# Mutating a minibinder against a bacterial VapC family toxin

The binder covered a largely helical surface of its target, a VapC family toxin from a bacterial type II toxin-antitoxin system. Aromatic and aliphatic side chains lined this surface, and a loop rich in charged residues bordered it. All structures and outcomes below came from computational prediction, and none was measured in a laboratory.

Target sequence: MKTYLIDTHIFIWAILENPKLSEKIVMLLKDTDNQIFVSQVSLFEIAIKQRLNKLPNFDISINELVEKIELVDFKILPIKNEHINTYNTIELVADHRDPFDRLLIATVFQEGITLISADEKFKYYQSQIQIIDNH

Starting sequence of the 84-residue binder: MSMMEILYERAQEIEDLEEVEELVIPAYMEYYNLIQQNIDDPELDDAIVDFRDVYEDDDAEDDERIELFKRFVYRLYEVVQANQ

Predicted structure:
């Protein structure tokens, strides 16, 4: 069994069945031998961005998202104290100051989970974490 | 002492960006609690947008990032206190 954590964009695209999601990633997400996690961090990010009108065209409620996560056999990974501690030790890169992304990096580092992401800025952390991009 | 009161006290003493970085996630969690309570404050929403735009801008000065974070936390505190 292989374990993956998807970032917020990959999660939104998966829920919407967005064609920006590559065929490789679609196959990884649907493979029943894989365990796919969505971090609780992504649920916080979505709720906040929805409130600030920064996610047009994605108005699915958090309760509906939790139900959908269960339907597609993903699991919610809760925020743990060690993720927060690691967040405080990660060196900031000059052009990557998104605190939700930073907490996701800290999470996958502590859990030893491979991150699936479309954000090229995560490559700055490739010496510390395993990343699969959306090519 | 509540997490919001701790945030407010610590924000008053912030001198460097590292302290902002330690408090950003706790501050967003308090904001999320307001969302859960259906408390709406456009001035707070604007303060958060202003903070995020500057905080994530590579060209911004650290003093500007600190100033906007304090404004975010101070408004957050006012809204939390008004809705107790």
């Amino acid at each position: 069994m292989k374990t993956y954590l998807i970032d917020t964009h990959i999660f939104i695209w998966a829920i919407l069945e967005n064609p920006k999601l590559s065929e490789k990633i679609v196959m990884l997400l649907k493979d029943t031998d894989n365990q796919i996690f969505v971090s609780q961090v992504s649920l916080f990010e979505i709720a906040i961005k929805q409130r600030l009108n920064k996610l047009p065209n994605f108005d699915i409620s958090i309760n509906e998202l939790v139900e959908k996560i269960e339907l597609v056999d993903f699991k919610i990974l809760p925020i743990k104290n060690e993720h927060i501690n690691t967040y405080n030790t990660i060196e900031l890169v000059a052009d990557h100051r998104d605190p939700f992304d930073r907490l996701l990096i800290a999470t996958v580092f502590q859990e030893g989970i491979t991150l699936i992401s479309a954000d090229e800025k995560f490559k700055y952390y490739q010496s510390q974490i395993q990343i699969i991009d959306n090519h | 002492m509540s997490m919001m009161e701790i945030l407010y006290e610590r924000a008053q003493e912030i001198e460097d960006l590292e302290e902002v970085e330690e408090l950003v996630i706790p501050a967003y969690m308090e904001y999320y609690n307001l969302i859960q309570q259906n408390i709406d404050d456009p001035e707070l929403d604007d303060a958060i947008v202003d903070f995020r735009d500057v905080y994530e801008d590579d060209d911004a000065e650290d003093d500007e990032r600190i100033e906007l974070f304090k404004r975010f936390v101070y408004r957050l505190y006012e809204v939390v206190q008004a809705n107790q």

The binder's second helix lay across the target's Phe44, Ile48, Tyr87 and Pro99, while its third helix reached the target's Leu52 and Arg97. Each design was made from the best design so far and compared with it.

## 1. L17F and I39V

Binder Leu17, in helix 2, grazed target Arg97, and the backbone of loop residue Ile39 hydrogen-bonded to target Arg51. The L17F/I39V variant was predicted to bind far worse than the starting design. It could not be placed reliably on the target. Phenylalanine adds bulk and valine removes some, but the contacts did not explain the loss.

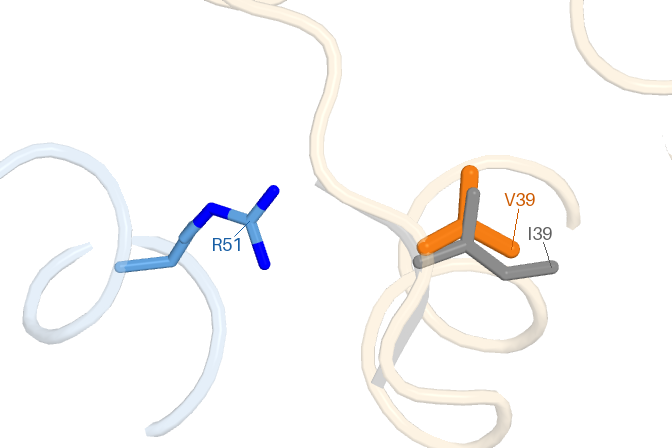
I39V beside target Arg51, with the old side chain in gray, the new one in orange and the target in blue. Each close-up shows one of several predicted models, with close polar atoms joined by dashes; a bond that most other predictions lack is treated as absent in the text.

## 2. I35E and D40E

Binder Ile35, in helix 2, rested against target Ile48 and Arg51, and loop residue Asp40 formed a salt bridge with that arginine. With I35E and D40E, predicted affinity was severely compromised, and no dependable complex emerged. D40E preserved a charge, whereas I35E put a carboxylate against a nonpolar surface, making it the likelier cause.

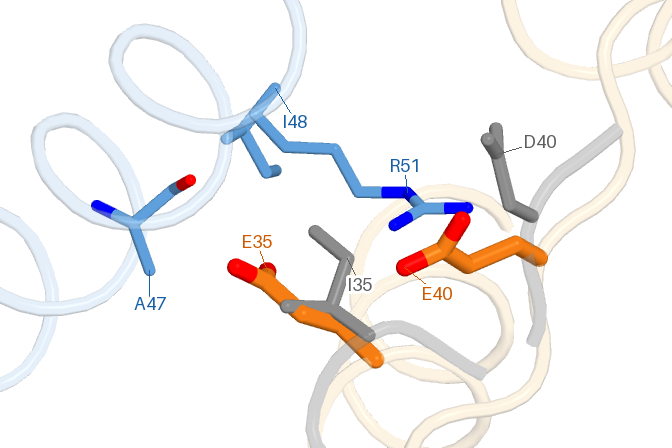
I35E and D40E with target Ala47, Ile48 and Arg51.

## 3. E22W and D41G

Binder Glu22, in helix 2, and Asp41, in a loop, made only glancing contact with target Asn88 and Arg51, respectively. Given E22W and D41G, the binder was expected to bind much worse. Its position became uncertain. Tryptophan may have been too large for this polar edge, or glycine may have loosened the loop.

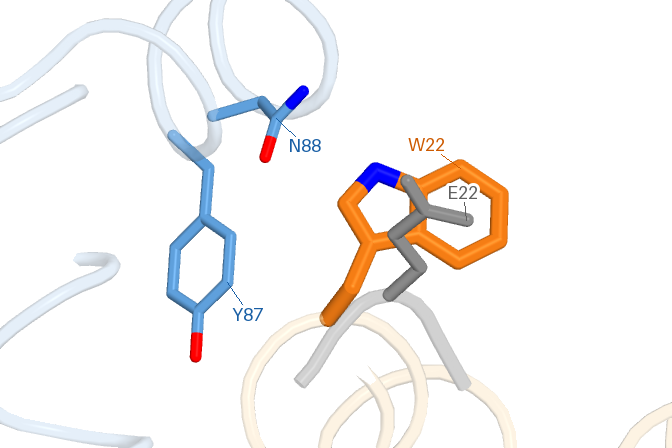
E22W near target Tyr87 and Asn88.

## 4. Y32E and E56S

Binder Tyr32, in helix 2, covered target Phe44 and Ala47. Binder Glu56, in helix 3, touched target Arg97 and the like-charged Asp98. The Y32E/E56S variant was by far the weaker predicted binder, with no convincing binding mode. Replacing a ring with a charge on a hydrophobic patch probably outweighed any relief of repulsion by serine.

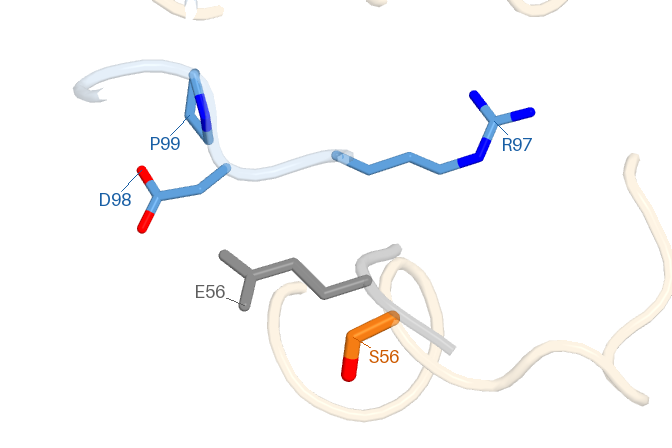
E56S, laid onto the earlier design's pose, with target Arg97, Asp98 and Pro99.

## 5. L17V and E21K

Binder Leu17 brushed target Arg97, and Glu21, one helical turn along, formed a salt bridge with it. L17V with E21K greatly weakened predicted binding, leaving the docking unresolved. Lysine would turn that attraction into repulsion, although a contribution from valine could not be excluded.

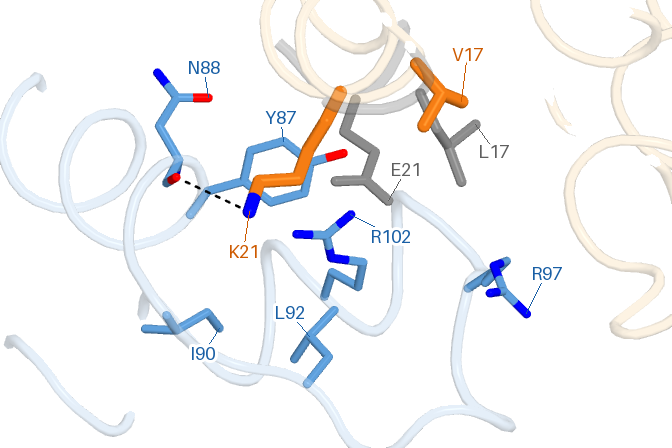
E21K and L17V with target residues including Tyr87, Arg97 and Arg102.

## 6. E22R and R65Q

Binder Glu22 lay at the fringe of target Asn88, and Arg65, in helix 4, pressed against target Arg97 despite their shared charge. The predicted binding of the E22R/R65Q variant was judged about equivalent, and it was not kept. Arg22 remained marginal, while Gln65 hydrogen-bonded to target Arg97. Binder Ile48 gained contact with target Leu52, but binder Asp58 lost its packing against target Asp95, so the changes may have cancelled out.

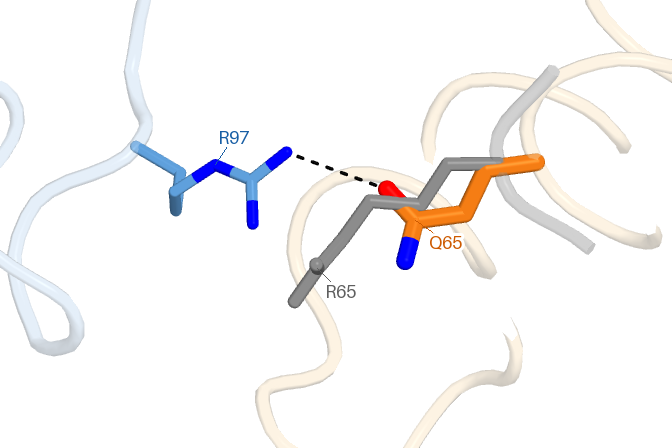
R65Q next to target Arg97.

## 7. Q12K and E22H

Binder Gln12, in helix 1, had no persistent contact with the target, and Glu22 only skimmed target Asn88. Predicted affinity improved with Q12K and E22H, and this became the best design so far. Lys12 also stayed clear of the target, but His22 settled against Asn88. A compact polar ring may suit that amide better than a flexible charged chain or a bulky tryptophan, though neither mutation was tried alone.

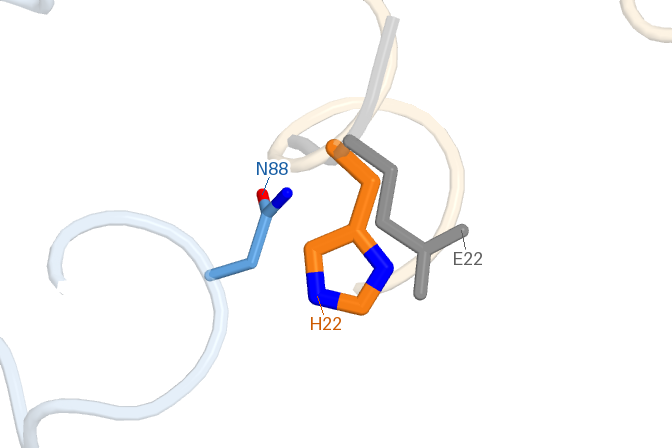
E22H next to target Asn88.

## 8. I35Y and D58E

Binder Ile35 sat against target Ile48 and Arg51, and loop residue Asp58 touched the like-charged target Asp95. A binder carrying I35Y and D58E was expected to bind far worse. No trustworthy arrangement was found. Tyrosine may have overfilled the space that isoleucine occupied, while glutamate retained the repulsive charge.

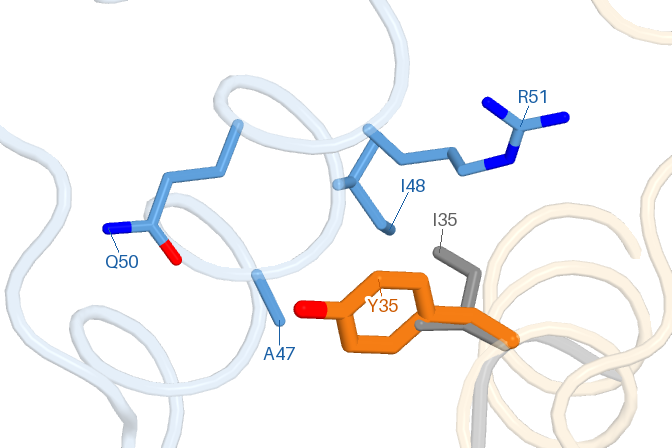
I35Y, laid onto the earlier design's pose, with target Ala47, Ile48, Gln50 and Arg51.

## 9. Y32L and I48T

Binder Tyr32 spanned target Phe44 and Ala47, and the binder's Ile48, in helix 3, just reached target Leu52. The Y32L/I48T variant was a much weaker binder in the prediction. Leu32 kept Phe44 but lost Ala47, Thr48 packed against Leu52, and binder Asp40 stopped packing against target Arg51. As with glutamate earlier, the patch may have missed the broad tyrosine ring, though the polar threonine could share responsibility.

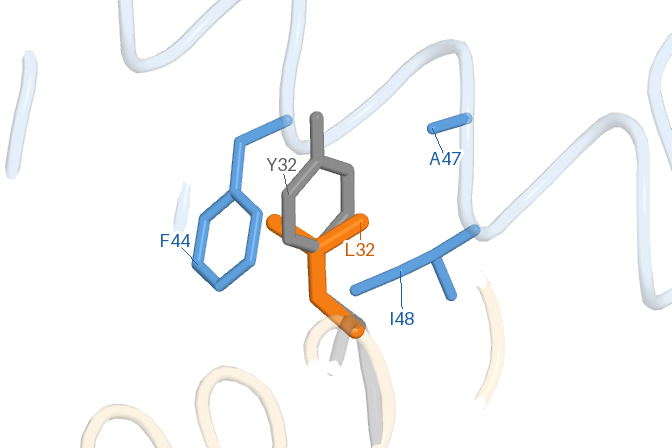
Y32L with target Phe44, Ala47 and Ile48.

## 10. E21D and A60S

Binder Glu21 now formed salt bridges with target Arg97 and Arg102 and a backbone hydrogen bond to target Tyr87. Binder Ala60 lay in a loop without lasting target contact. E21D with A60S improved predicted binding, and both were carried forward. Asp21 kept the Tyr87 and Arg97 interactions but gave up Arg102, Ser60 stayed off the interface, and binder Tyr31 gained packing against target Arg51. The shorter acid may have seated the helix better, but the contacts offered no clear explanation.

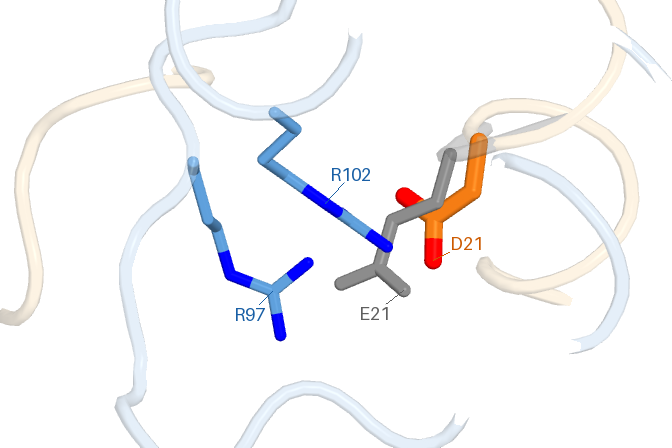
E21D with target Arg97 and Arg102.

## 11. D21Y and D41W

Binder Asp21 engaged target Tyr87 and Arg97, while Asp41 made slight contact with target Arg51. The modelled binding of the D21Y/D41W variant was judged far worse. The binder shifted, bringing Tyr21 onto target Ile48 and leaving Trp41 without a stable partner. Binder Tyr31 and Asp40 both lost their hold on target Arg51. A large aromatic probably could not be accommodated at the polar site that aspartate had occupied.

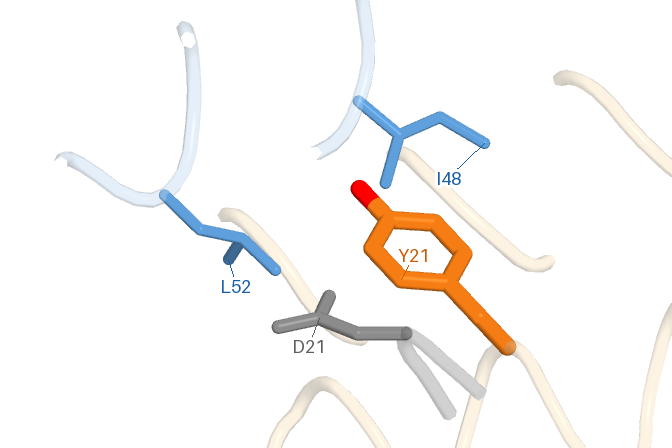
D21Y with target Ile48 and Leu52, the old binder laid onto the new pose.

## 12. I35W and R65H

Binder Ile35 contacted target Ile48 and Arg51, and Arg65 lay against target Arg97. Predicted affinity fell sharply with I35W and R65H, and the complex was poorly defined. Glutamate, tyrosine and tryptophan at position 35 had now each accompanied a large loss. This suggested a need for a moderate aliphatic side chain, although each came with a second mutation.

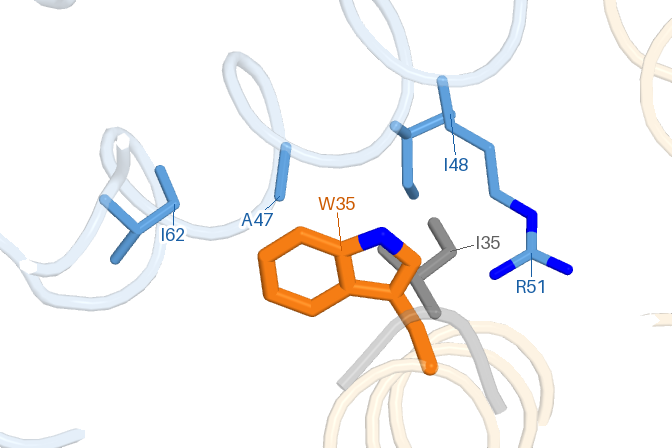
I35W with target Ala47, Ile48, Arg51 and Ile62.

## 13. I25W and R65Y

Binder Ile25, in helix 2, nestled among target Tyr87, Pro99 and Leu103, and Arg65 flanked target Arg97. Given I25W and R65Y, the binder was predicted to bind much worse. Trp25 kept Leu103 but exchanged its other partners for target Val41, Phe44 and Phe100, while Tyr65 leaned on Arg97. Binder Asp21 gained a salt bridge to target Arg102 but lost its bond to Tyr87, and binder Tyr31 left target Arg51. The indole may have wedged the helix out of place, or tyrosine may have fitted poorly at position 65.

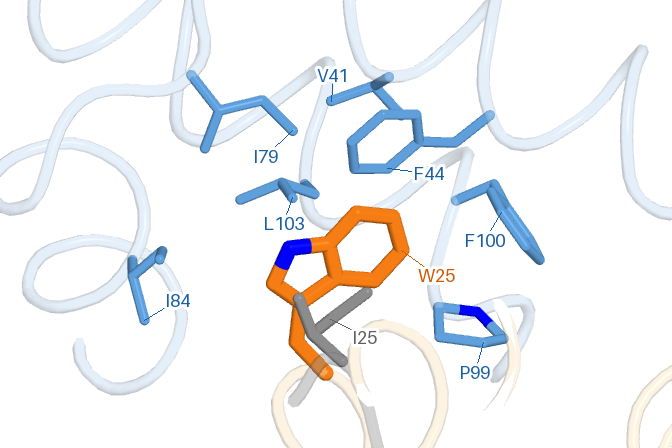
I25W among target residues including Val41, Phe44, Phe100 and Leu103.

## 14. D21S and M29I

Binder Asp21 bonded to target Tyr87 and Arg97, and Met29, in helix 2, rested on target Phe44. The D21S/M29I variant was predicted to be neither stronger nor weaker, and was set aside. Ser21 kept the Tyr87 bond and traded the salt bridge for a hydrogen bond to target Arg102. Ile29 still covered Phe44, while binder Tyr55 lost target Arg97. A small polar residue and another hydrophobe apparently served as adequate substitutes here.

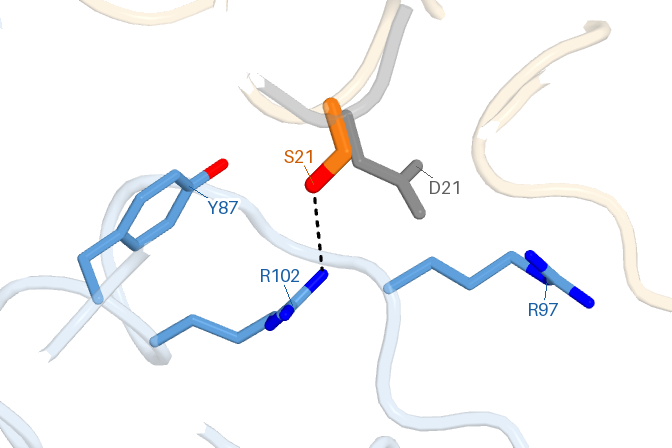
D21S with target Tyr87, Arg97 and Arg102.

## 15. D40E and V49T

Binder Asp40 packed against target Arg51 and formed a salt bridge with it, and Val49, in helix 3, contacted target Leu52. D40E with V49T improved predicted binding, giving a new best design so far. Glu40 only grazed Arg51, and Thr49 only grazed target Leu52 and Lys54. The backbone of binder Ile39 regained its hydrogen bond to Arg51, and binder Asp45 exchanged a salt bridge with that arginine for packing. Since both mutated residues lost contact, the benefit may have come from rearrangement around Arg51. The result also pointed to I35E as the problem in design 2.

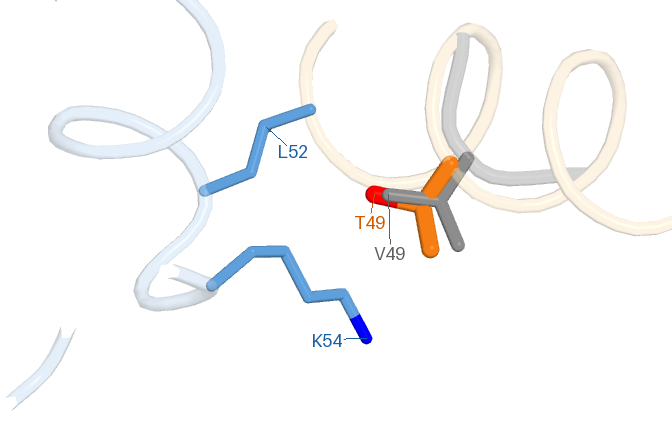
V49T with target Leu52 and Lys54.

## 16. L17M and R65Y

Binder Leu17 and Arg65 both packed against target Arg97. The predicted binding of the L17M/R65Y variant was judged far worse. Both new side chains still touched Arg97, but binder Asp21 switched to target Arg102 and lost Tyr87, and binder His22 lost a hydrogen bond to the backbone of target Asn88. Renewed contacts from binder Glu40 and Asp45 to target Arg51 did not compensate. Asp21 had also lost Tyr87 in design 13, hinting that Tyr65 disturbed this region.

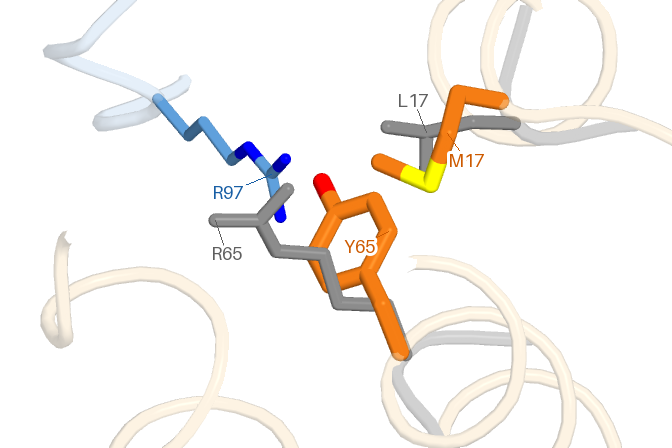
R65Y and L17M around target Arg97.

## 17. L17M and D58P

Binder Leu17 lay against target Arg97, and Asp58 against target Asp95. Predicted affinity was heavily compromised by L17M and D58P, and no well-supported orientation remained. Proline may have distorted the binder's loop, but every replacement of Leu17 had also accompanied a large loss, so the cause remained open.

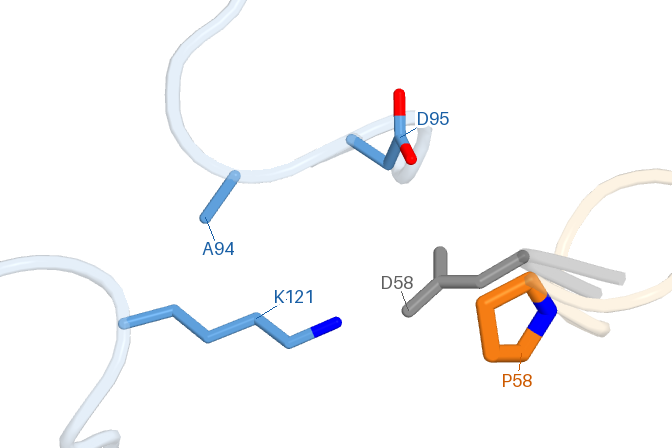
D58P, laid onto the earlier design's pose, with target Ala94, Asp95 and Lys121.

## 18. D21S and Y31F

Binder Asp21 held target Tyr87 and Arg97, and Tyr31, in helix 2, lay against target Ile48 and Arg51. With D21S and Y31F, the binder was expected to bind far worse, and its placement was unreliable. Because D21S had been tolerated in design 14, suspicion fell on the missing tyrosine hydroxyl. However, no hydrogen bond from that group had been seen, and the other mutations differed between the two designs.

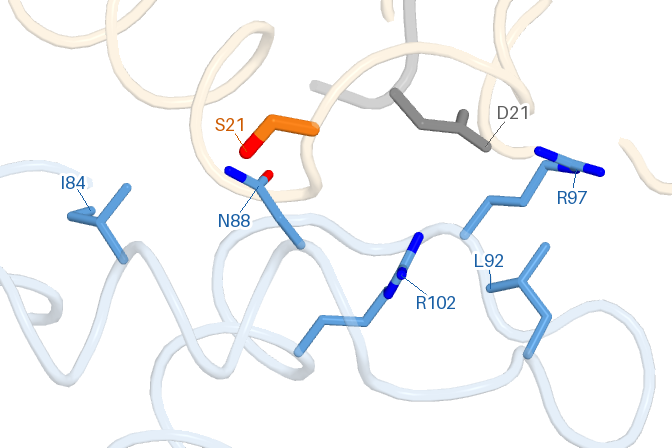
D21S, laid onto the earlier design's pose, with target residues including Asn88, Arg97 and Arg102.

## The final design and the target's preferences

Design 15 was the best overall, carrying Q12K, E21D, E22H, D40E, V49T and A60S. It was predicted to bind far better than the starting design, with a confidently modelled interface.

Final sequence: MSMMEILYERAKEIEDLEEVDHLVIPAYMEYYNLIQQNIEDPELDDAITDFRDVYEDDDSEDDERIELFKRFVYRLYEVVQANQ

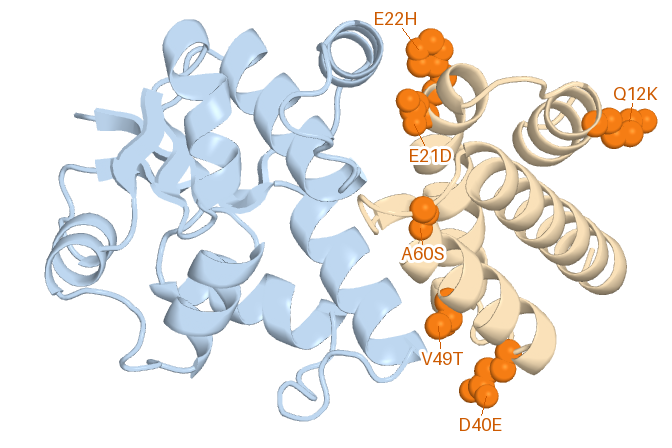
The final complex, with the target in pale blue, the binder in pale orange and side chains that differ from the start as orange spheres.

Because mutations came in pairs, preferences at single positions remain inferences. The predictions favored a closely fitted hydrophobic face on binder helix 2. Val24, Ile25 and Tyr28 covered the region around target Pro99, and methionine or isoleucine at position 29 met target Phe44. Tyrosine was favored at position 32, over target Phe44 and Ala47, and Tyr31 and Ile35 were best retained against target Ile48 and Arg51.

At the polar edges, the predictions favored a short acid at binder position 21 facing target Arg97, with serine tolerated in only one pairing. They also favored histidine at 22 against target Asn88, and Glu40 with Thr49, which accompanied the hydrogen bond from the binder's Ile39 backbone to target Arg51. Leu17 and Asp58 were best left alone, and position 65 tolerated arginine or glutamine.

The predictions argued against charge at binder positions 32 and 35, lysine at 21, aromatic rings at 21, 35 and 65, and tryptophan at 22 or 25. Removing a like-charge pairing or adding bulk was not enough to improve predicted binding, and the gains came with modest changes around an unchanged hydrophobic center.